Q: There are two sequences to start from, the target's and a 69-residue minibinder's.
Target, holo-[acyl-carrier-protein] synthase from Ramlibacter (possibly one domain of it): MWATLPAVVGLGIDLVHIPRIEESLRAFGDAFATRLFTEREQADARAVPGREAEGFALRFAVKEATIKALSLSDDGVNWREMEVVAGTGGACRLVLHGVARDKARELGVARALVCWSHEGAYAMATVAAVSDTVGSGR
Starting binder: PESVKELLKKARKADEAEKPELVKEILRLIEEDPEAIKELSKKEANIIFNYAIRFGNEIVFKAFLELLN

Modelled complex:
């Protein structure tokens, strides 16, 4: 019986053209940033002067990948509920709140694994939704 | 012509090959008549707002910010 290993129950990838995020920030300013990102995410995205659009684009890509991994396209999720938290060494993790968290629990997701990168004008992220083999206990 | 609500119902049931065109049509109708947003339930509005975000439709995005605020 091999069922003791964690399983990937959802997978998403997204590629974001950084200039399109820069344009949204220019056109809508704080309305765009505040509607899609938590205060912590905004602070983290702005932490490197001159690279704010890249920071927002990376987080946007994570949120898009999350929607794909958890099949949230038609659930009307609030984007702030898919919170990207910066870690050490350029790593990040995903914290789910509200509807996004409830959907993850419904799908049996124990944790989400996130990887991101950028090159040239593009930001990319992948999200893997992983089950936990720890049973309910019998 | 189908209403935004009718198209949304179809889009939520569509497979990945069909959904993008249905979503684009929903967004086009809202571009043409932003007041249609006011006839949507909260959940319907949130779904379509997310479509606007994901498809990069800045006109519809702005309409939602102004009418749902």
């Amino acid at each position: 019986m091999w069922a003791t290993l964690p399983a990937v129950v959802g997978l998403g990838i997204d590629l974001v053209h950084i200039p399109r995020i820069e344009e949204s920030l220019r056109a809508f300013g704080d309305a765009f940033a505040t509607r899609l990102f938590t205060e912590r995410e905004q602070a983290d995205a702005r932490a490197v002067p001159g690279r704010e659009a890249e920071g927002f684009a990376l987080r946007f890509a994570v949120k898009e990948a999350t929607i794909k991994a958890l099949s949230l396209s038609d659930d009307g999720v609030n984007w702030r509920e898919m919170e990207v938290v910066a870690g050490t060494g350029g790593a990040c993790r995903l914290v789910l709140h509200g509807v996004a968290r409830d959907k993850a629990r419904e799908l049996g997701v124990a944790r989400a694994l996130v990887c991101w990168s950028h090159e040239g004008a593009y930001a990319m992220a992948t999200v893997a939704a992983v089950s936990d083999t720890v049973g309910s206990g019998r | 012509p189908e209403s935004v609500k009718e198209l949304l119902k179809k889009a939520r049931k569509a497979d990945e090959a069909e959904k993008p065109e249905l979503v684009k049509e929903i967004l086009r109708l809202i571009e043409e008549d932003p007041e249609a947003i006011k006839e949507l339930s909260k959940k319907e509005a949130n779904i379509i707002f997310n479509y606007a975000i994901r498809f990069g439709n800045e006109i519809v995005f702005k309409a939602f910010l102004e009418l749902l605020n």
Which part of the target does the binder sit on?

A: The site combines helices and one loop. The target's helices supply a greasy set, A27, F28, A31, F32, L36, F60, I67 and W79, interspersed with charged R20, E23, R35, E64 and K68. The loop runs from S73 to N78 and includes two acids, D74 and D75. Most of the binder's contacts come from its helices 4 and 5, while R12 on helix 1 and K19 on helix 2 both reach the target's D74. All of this is computed, not measured: the poses are modelled, and each verdict on binding comes from how a structure prediction model scores that variant's interface.

Q: The first candidate carries K43→E on helix 4 and L65→D on helix 5. How does it compare with the starting design, the first reference?

A: K43→E with L65→D is disfavored by the calculation, so the reference stands. K43 lies lightly against the target's D74 and D75, whereas E43 only grazes G76. L65 packs against the target's R35, and D65 keeps that contact and adds a salt bridge. The new ion pair evidently doesn't rescue the candidate, perhaps because K43→E puts a negative charge near an acidic loop. The two mutations aren't separated.

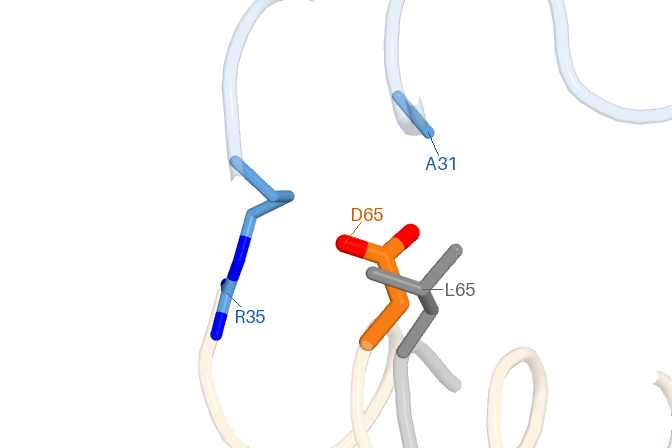
L65→D in close-up, old side chain gray, new one orange, with the target's A31 and R35 in blue. Only one of the repeated predictions is pictured each time, with dashes for its possible hydrogen bonds; the text goes by what most predictions agree on, which may be fewer bonds.

Q: The next candidate has N46→Q on helix 4 and L68→Q near the end of helix 5. What does the prediction say?

A: The calculation favors N46→Q plus L68→Q, and the pair becomes the new reference. N46 packs only on the target's G76. Q46 also packs on V77 and N78 and hydrogen-bonds to the backbone of V77, which fits a longer side chain with the same amide group. L68 has no steady contact, and Q68 just brushes R35. Elsewhere, the binder's E58 gains a salt bridge with the target's R20. Which mutation matters more is left open.

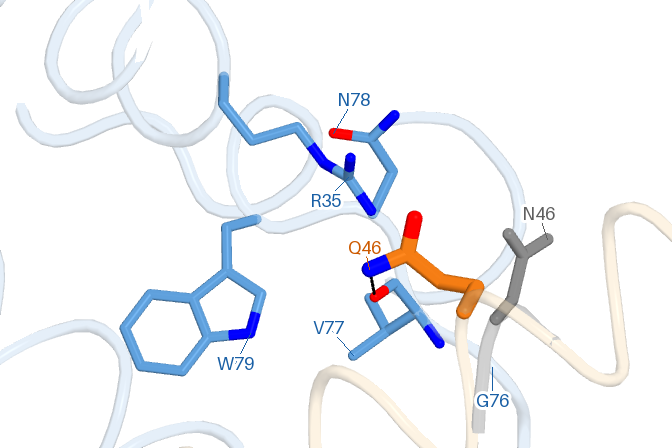
N46→Q beside the target's R35, G76, V77, N78 and W79.

Q: With Q46 and Q68 in the reference, consider I53→S on helix 4 together with L65→Q on helix 5.

A: I53→S with L65→Q is strongly disfavored, and neither is kept. I53 packs on the target's F60 and W79, but S53 holds only W79. L65 packs on F28, F32 and R35, but Q65 holds only F28. The binder's F49 also loses its packing on R35. A likely reason is that both mutations put polar groups where the target offers mostly greasy surface.

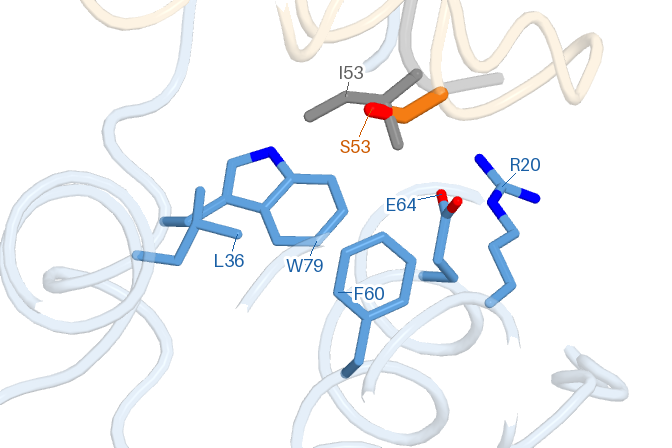
I53→S near the target's R20, L36, F60, E64 and W79.

Q: What about a single mutation, Y51→K, on helix 4?

A: On its own, Y51→K is disfavored, and the reference keeps Y51. The tyrosine hydrogen-bonds to the target's D74, and the lysine replaces that with a salt bridge to the same residue. Meanwhile the binder's R12 loses its hydrogen bond to the backbone of D74. Perhaps a second basic group beside R12 gains little at an acid that R12 and K19 already serve.

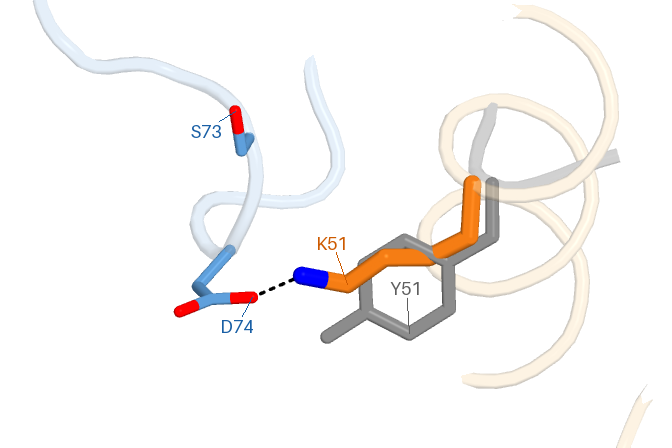
Y51→K with the target's S73 and D74.

Q: Two aromatic positions change next: F49→A on helix 4 and F61→W on helix 5.

A: The calculation disfavors F49→A combined with F61→W, so both phenylalanines stay. F49 packs on the target's R35 and L36, while A49 scarcely reaches R35. F61 packs on F32, and W61 moves to F28 and R35. The binder's R54 gains a salt bridge with E64 and packing on W79, but Q46 loses both its contacts with V77, and E58 loses its salt bridge with R20. The small alanine probably leaves a gap, though the pair can't be split.

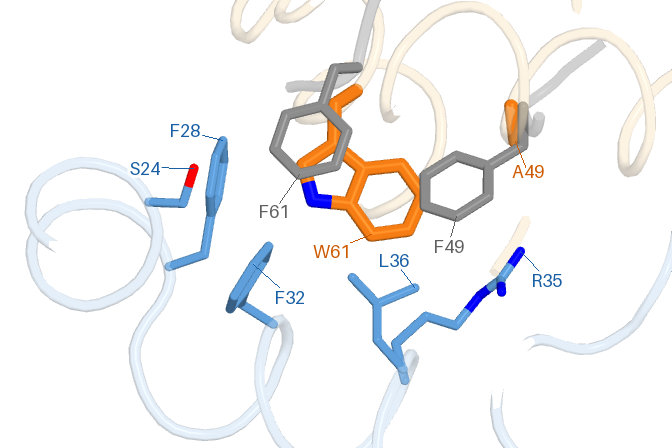
F61→W and F49→A with the target's S24, F28, F32, R35 and L36.

Q: Now F55→M alone, also on helix 4.

A: F55→M is favored, and M55 enters the reference. The direct contacts barely account for this: F55 has no steady contact with the target, and M55 only skims R20. The differences lie elsewhere. The binder's I53 gains packing on L36, and R54 gains packing and a salt bridge with E64, while E58 loses its salt bridge with R20. The benefit may be indirect, but the contacts don't prove it.

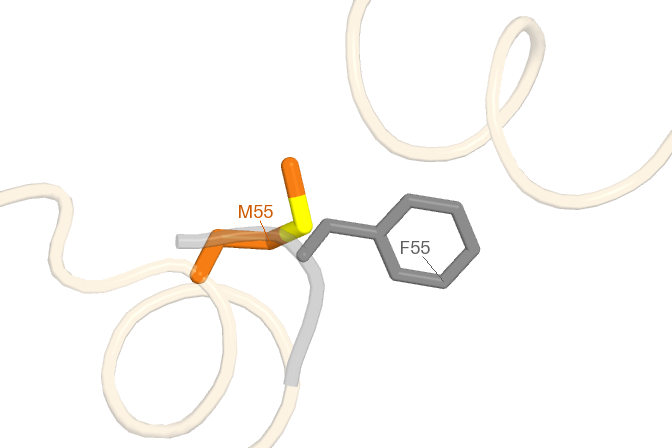
F55→M, with no target residue close enough to be drawn.

Q: The following candidate changes two helix 4 residues of that reference, Q46→E and M55→Y.

A: Strongly disfavored is the verdict on Q46→E with M55→Y, and the reference is unchanged. Q46 packs on the target's G76 and V77 and hydrogen-bonds to V77's backbone. E46 gives up V77 for a salt bridge with R35, a hydrogen bond to N78 and packing on G76 and N78. Y55 has no steady contact, and the binder's L65 loses A31. One possible reason is that a negative charge at 46 suits this acidic loop poorly, despite R35 nearby. Y55 may share the blame.

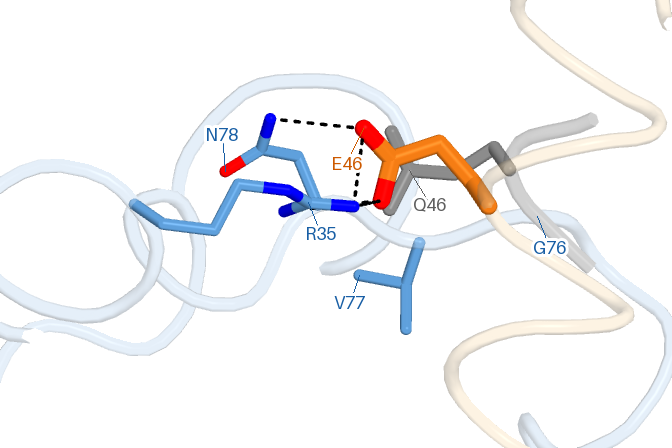
Q46→E with the target's R35, G76, V77 and N78.

Q: What happens with R12→H on helix 1 and I47→Y on helix 4?

A: R12→H plus I47→Y is another strongly disfavored pair, and it is dropped. R12 packs on the target's D74 and hydrogen-bonds to its backbone, whereas H12 makes no steady contact. Y47 still packs on D74, as I47 does. The binder's R54 loses W79, and L65 loses A31. The plainest inference is that histidine is too short to replace arginine here, though Y47 can't be cleared.

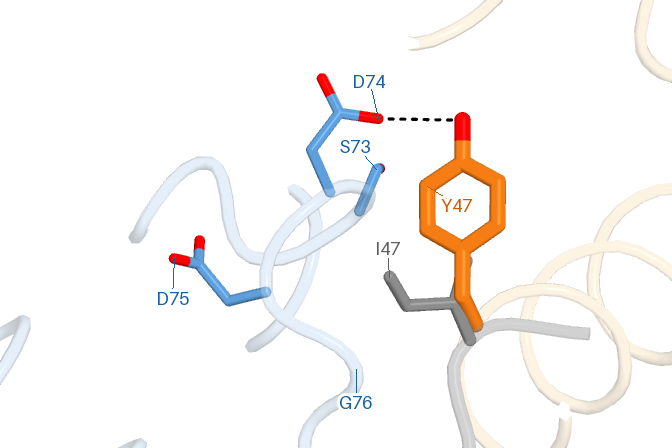
I47→Y with the target's S73, D74, D75 and G76.

Q: Position 47 comes up again, as I47→R, this time with K19→Y on helix 2.

A: The calculation strongly disfavors K19→Y with I47→R, and the reference holds. K19's salt bridge with the target's D74 shrinks to a light touch from Y19. R47 looks better on paper, packing on D74 and G76 and hydrogen-bonding to D74's backbone, and the binder's Q46 gains a hydrogen bond to R35. Against that, R12 loses its packing on D74, and R54 loses E64 and I67. A neutral tyrosine can't supply the charge K19 brings to D74, which may be part of the cost.

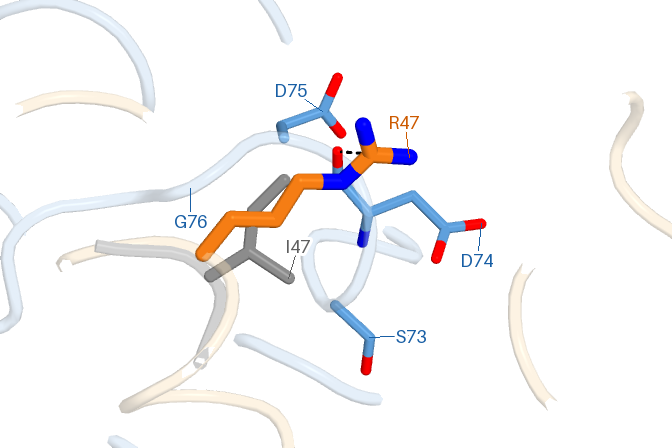
I47→R with the target's S73, D74, D75 and G76.

Q: Next is an acid at the greasy position, I53→E on helix 4, with E58→D on helix 5.

A: I53→E and E58→D together are strongly disfavored, so neither is carried forward. I53 packs on the target's L36, F60 and W79, and its backbone hydrogen-bonds to R20. E53 keeps only W79. E58 packs on F28 but sits near the like-charged E23, and the shorter D58 has no steady contact. The binder's R54 loses W79 and L65 loses A31, while I47 gains G76. A charged group among greasy residues is the likeliest problem, though D58 could add to it.

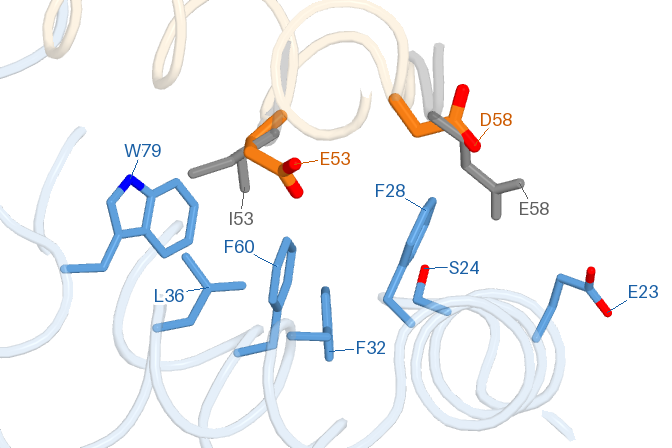
I53→E and E58→D with the target's E23, S24, F28, F32, L36, F60 and W79.

Q: E21→R reverses a charge on helix 2. Does it matter?

A: E21→R is disfavored, and E21 stays. Neither side chain has a steady contact with the target, and no other contact change is seen, so the contacts don't explain the result.

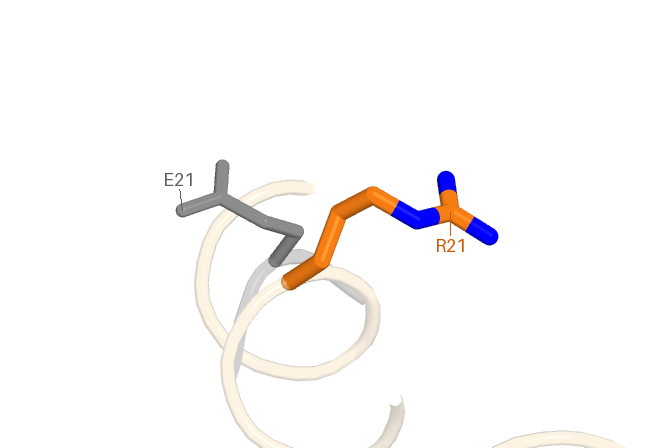
E21→R, with no target residue close enough to be drawn.

Q: Position 51 returns as Y51→H, paired with K62→Y on helix 5.

A: Y51→H with K62→Y fares much worse than the reference: strongly disfavored. Y51's hydrogen bond to the target's D74 is reduced to faint contact with S73 and D74. Y62 packs on F28 just as K62 does. The binder's R54 also loses a hydrogen bond to S73. Losing the tyrosine's bond to D74 may be the main cost, but the pairing leaves that uncertain.

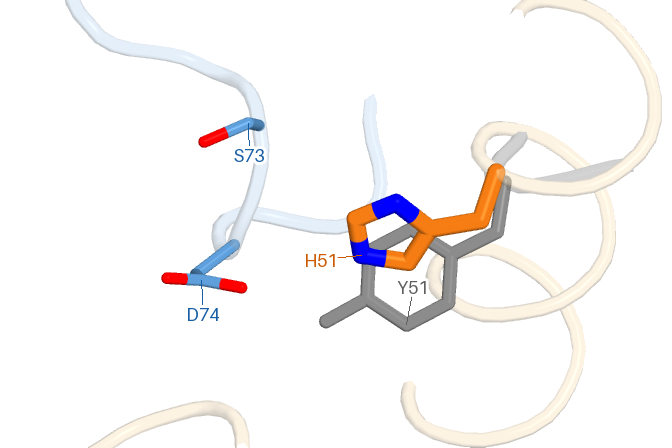
Y51→H with the target's S73 and D74.

Q: On helix 5, E58→Q is combined with Q68→L. What is the verdict?

A: E58→Q plus Q68→L is neither favored nor disfavored, and the reference is retained. Q58 keeps E58's packing on the target's F28 without the like charge near E23. L68, however, only brushes R35, where Q68 forms a hydrogen bond. The backbone of the binder's R54 gains a hydrogen bond to R20, while L65 loses A31. Gains and losses may roughly cancel.

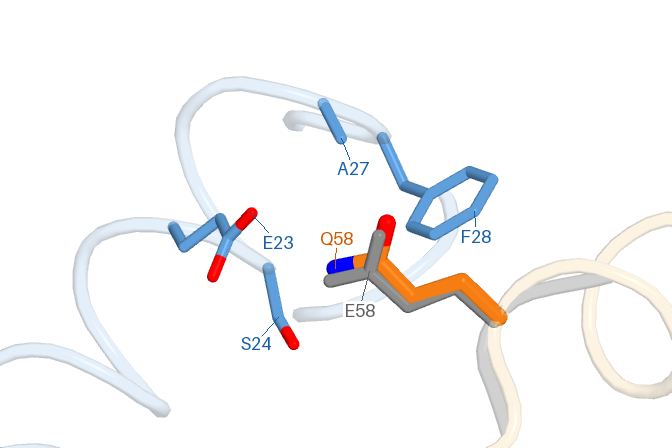
E58→Q with the target's E23, S24, A27 and F28.

Q: N50→L on helix 4 comes with L65→S on helix 5.

A: N50→L with L65→S is strongly disfavored and goes no further. N50 hydrogen-bonds to the target's W79 and to V77's backbone, while L65 packs on F28 and A31. The variant's own placement is too uncertain for its contacts to be read. Leucine's side chain can't form hydrogen bonds, and serine offers little greasy surface, so each mutation could plausibly hurt.

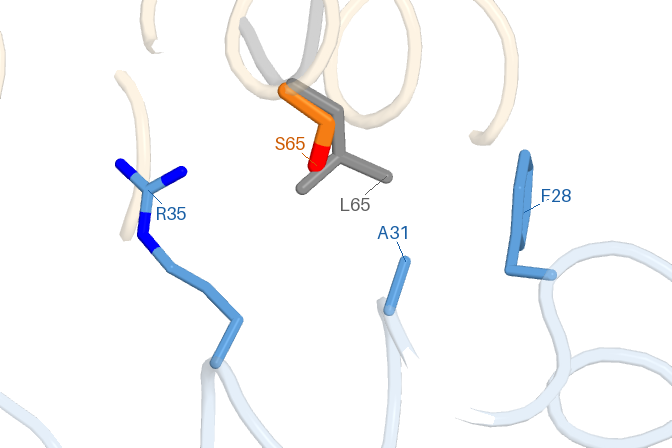
L65→S, laid onto the earlier design's pose, with the target's F28, A31 and R35.

Q: E58→Q appears again, now beside F49→L on helix 4.

A: The calculation favors F49→L with E58→Q, and both enter the reference. F49 packs on the target's R35 and L36, and the smaller L49 keeps R35 alone. Q58 again holds F28 without a negative charge near E23. The binder's F61 gains packing on R35, and R54's backbone gains a hydrogen bond to R20. Relief of the repulsion at E23 is a reasonable inference, but the share due to L49 is unknown.

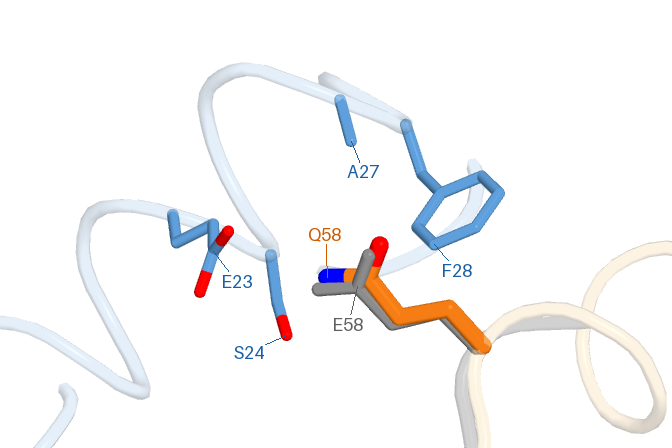
E58→Q with the target's E23, S24, A27 and F28.

Q: From that reference, L49→P is tried alone.

A: L49→P is strongly disfavored, and L49 remains. Its packing on the target's R35 fades to a slight touch. Contacts also vanish elsewhere: the binder's K43 with D75, Q46 with V77, and F61 with L36. Proline tends to disrupt a helix, which could explain losses spread so widely.

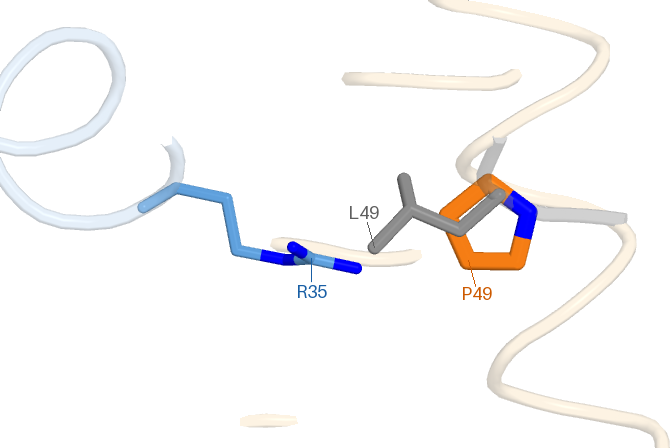
L49→P with the target's R35.

Q: What does P1→G do, at the loop that begins the chain?

A: P1→G leaves the prediction about level, neither favored nor disfavored, and the reference keeps P1. Neither residue has a steady contact with the target, which is consistent with so small an effect.

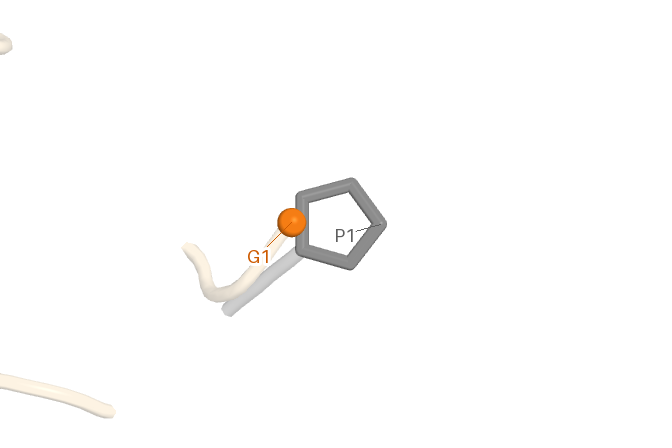
P1→G, with no target residue close enough to be drawn.

Q: A17→E, in a loop, is paired with K62→G on helix 5.

A: For A17→E with K62→G, the calculation shows no real preference, and the pair isn't adopted. Position 17 has no steady contact before or after. K62 packs on the target's F28, and G62 hardly meets it. That packing may therefore contribute little, unless A17→E hides a cost.

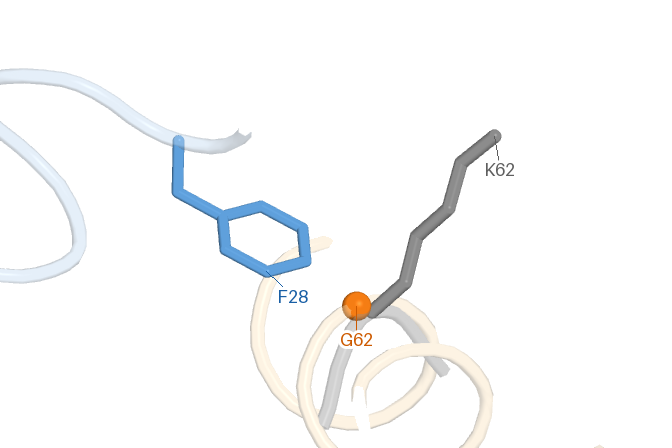
K62→G with the target's F28.

Q: The last candidate shortens one side chain and recharges another: Q46→N on helix 4 and Q58→E on helix 5.

A: Q46→N with Q58→E is disfavored, and the reference survives. N46 keeps the target's G76 but loses V77, both the packing and the backbone hydrogen bond. E58 still packs on F28, with its charge again close to E23, and the binder's L65 loses F28. Shorter reach and renewed repulsion are both plausible reasons, and they can't be ranked.

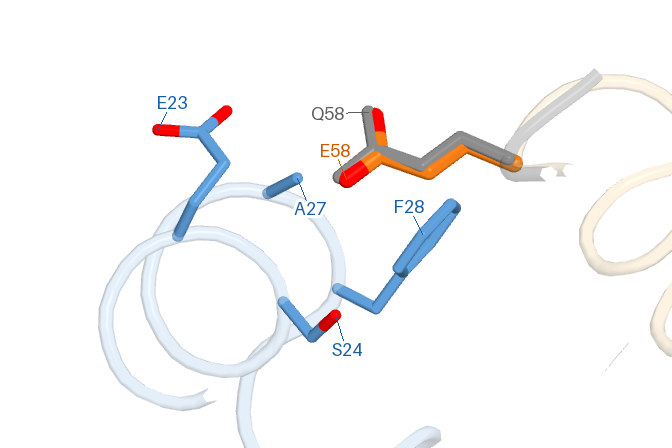
Q58→E with the target's E23, S24, A27 and F28.

Q: Which design ends up as the best, and what is its sequence?

A: It is the reference carrying N46→Q, L68→Q, F55→M, F49→L and E58→Q, strongly favored over the starting design by the calculation.
Final binder: PESVKELLKKARKADEAEKPELVKEILRLIEEDPEAIKELSKKEAQIILNYAIRMGNQIVFKAFLELQN

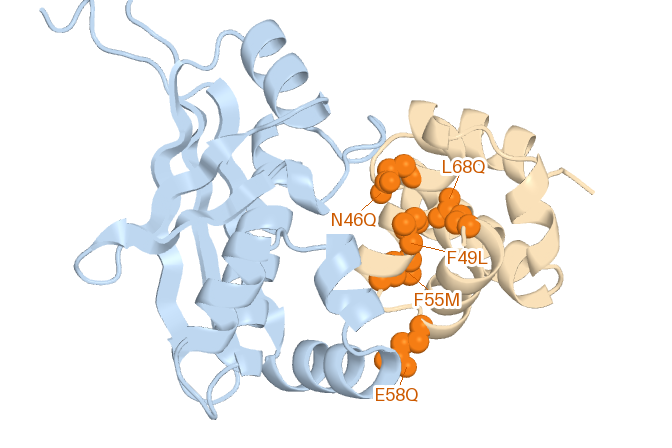
The whole final complex, target pale blue and binder pale orange, with side chains that differ from the start as orange spheres.

Q: What does this target want from a binder?

A: The predictions favor matching each patch with its own chemistry. At the target's D74, they favor keeping R12, K19 and Y51. Lysine at 51 is disfavored even alone, so more positive charge isn't automatically better. The evidence for R12, K19 and Y51→H comes from pairs.

Along the rest of the loop, position 46 suits a neutral side chain long enough to reach V77. Glutamine does this, while asparagine and glutamate appear only in disfavored pairs. N50, which hydrogen-bonds to V77's backbone and W79, is best left alone, though its one test is also paired.

The greasy patch wants greasy side chains. I53 meets L36, F60 and W79, and both serine and glutamate there belong to strongly disfavored pairs. L65 faces F28 and A31, and its three polar replacements all sit in disfavored pairs. F61 covers F28, F32, R35 and L36. At 49, leucine works in a favored pair, alanine sits in a disfavored one, and proline fails alone, so keep that helix intact.

Near E23, avoid a negative charge: glutamine at 58 keeps the packing on F28 and is part of the final design, though never tested alone. R54, whose side chain pairs with E64, is worth preserving, although no candidate changes it directly.

Finally, contacts don't tell everything. M55 is favored and R21 disfavored with almost no direct contact to explain either, so positions at the edge still deserve testing. Whether any of these designs binds in reality remains unknown.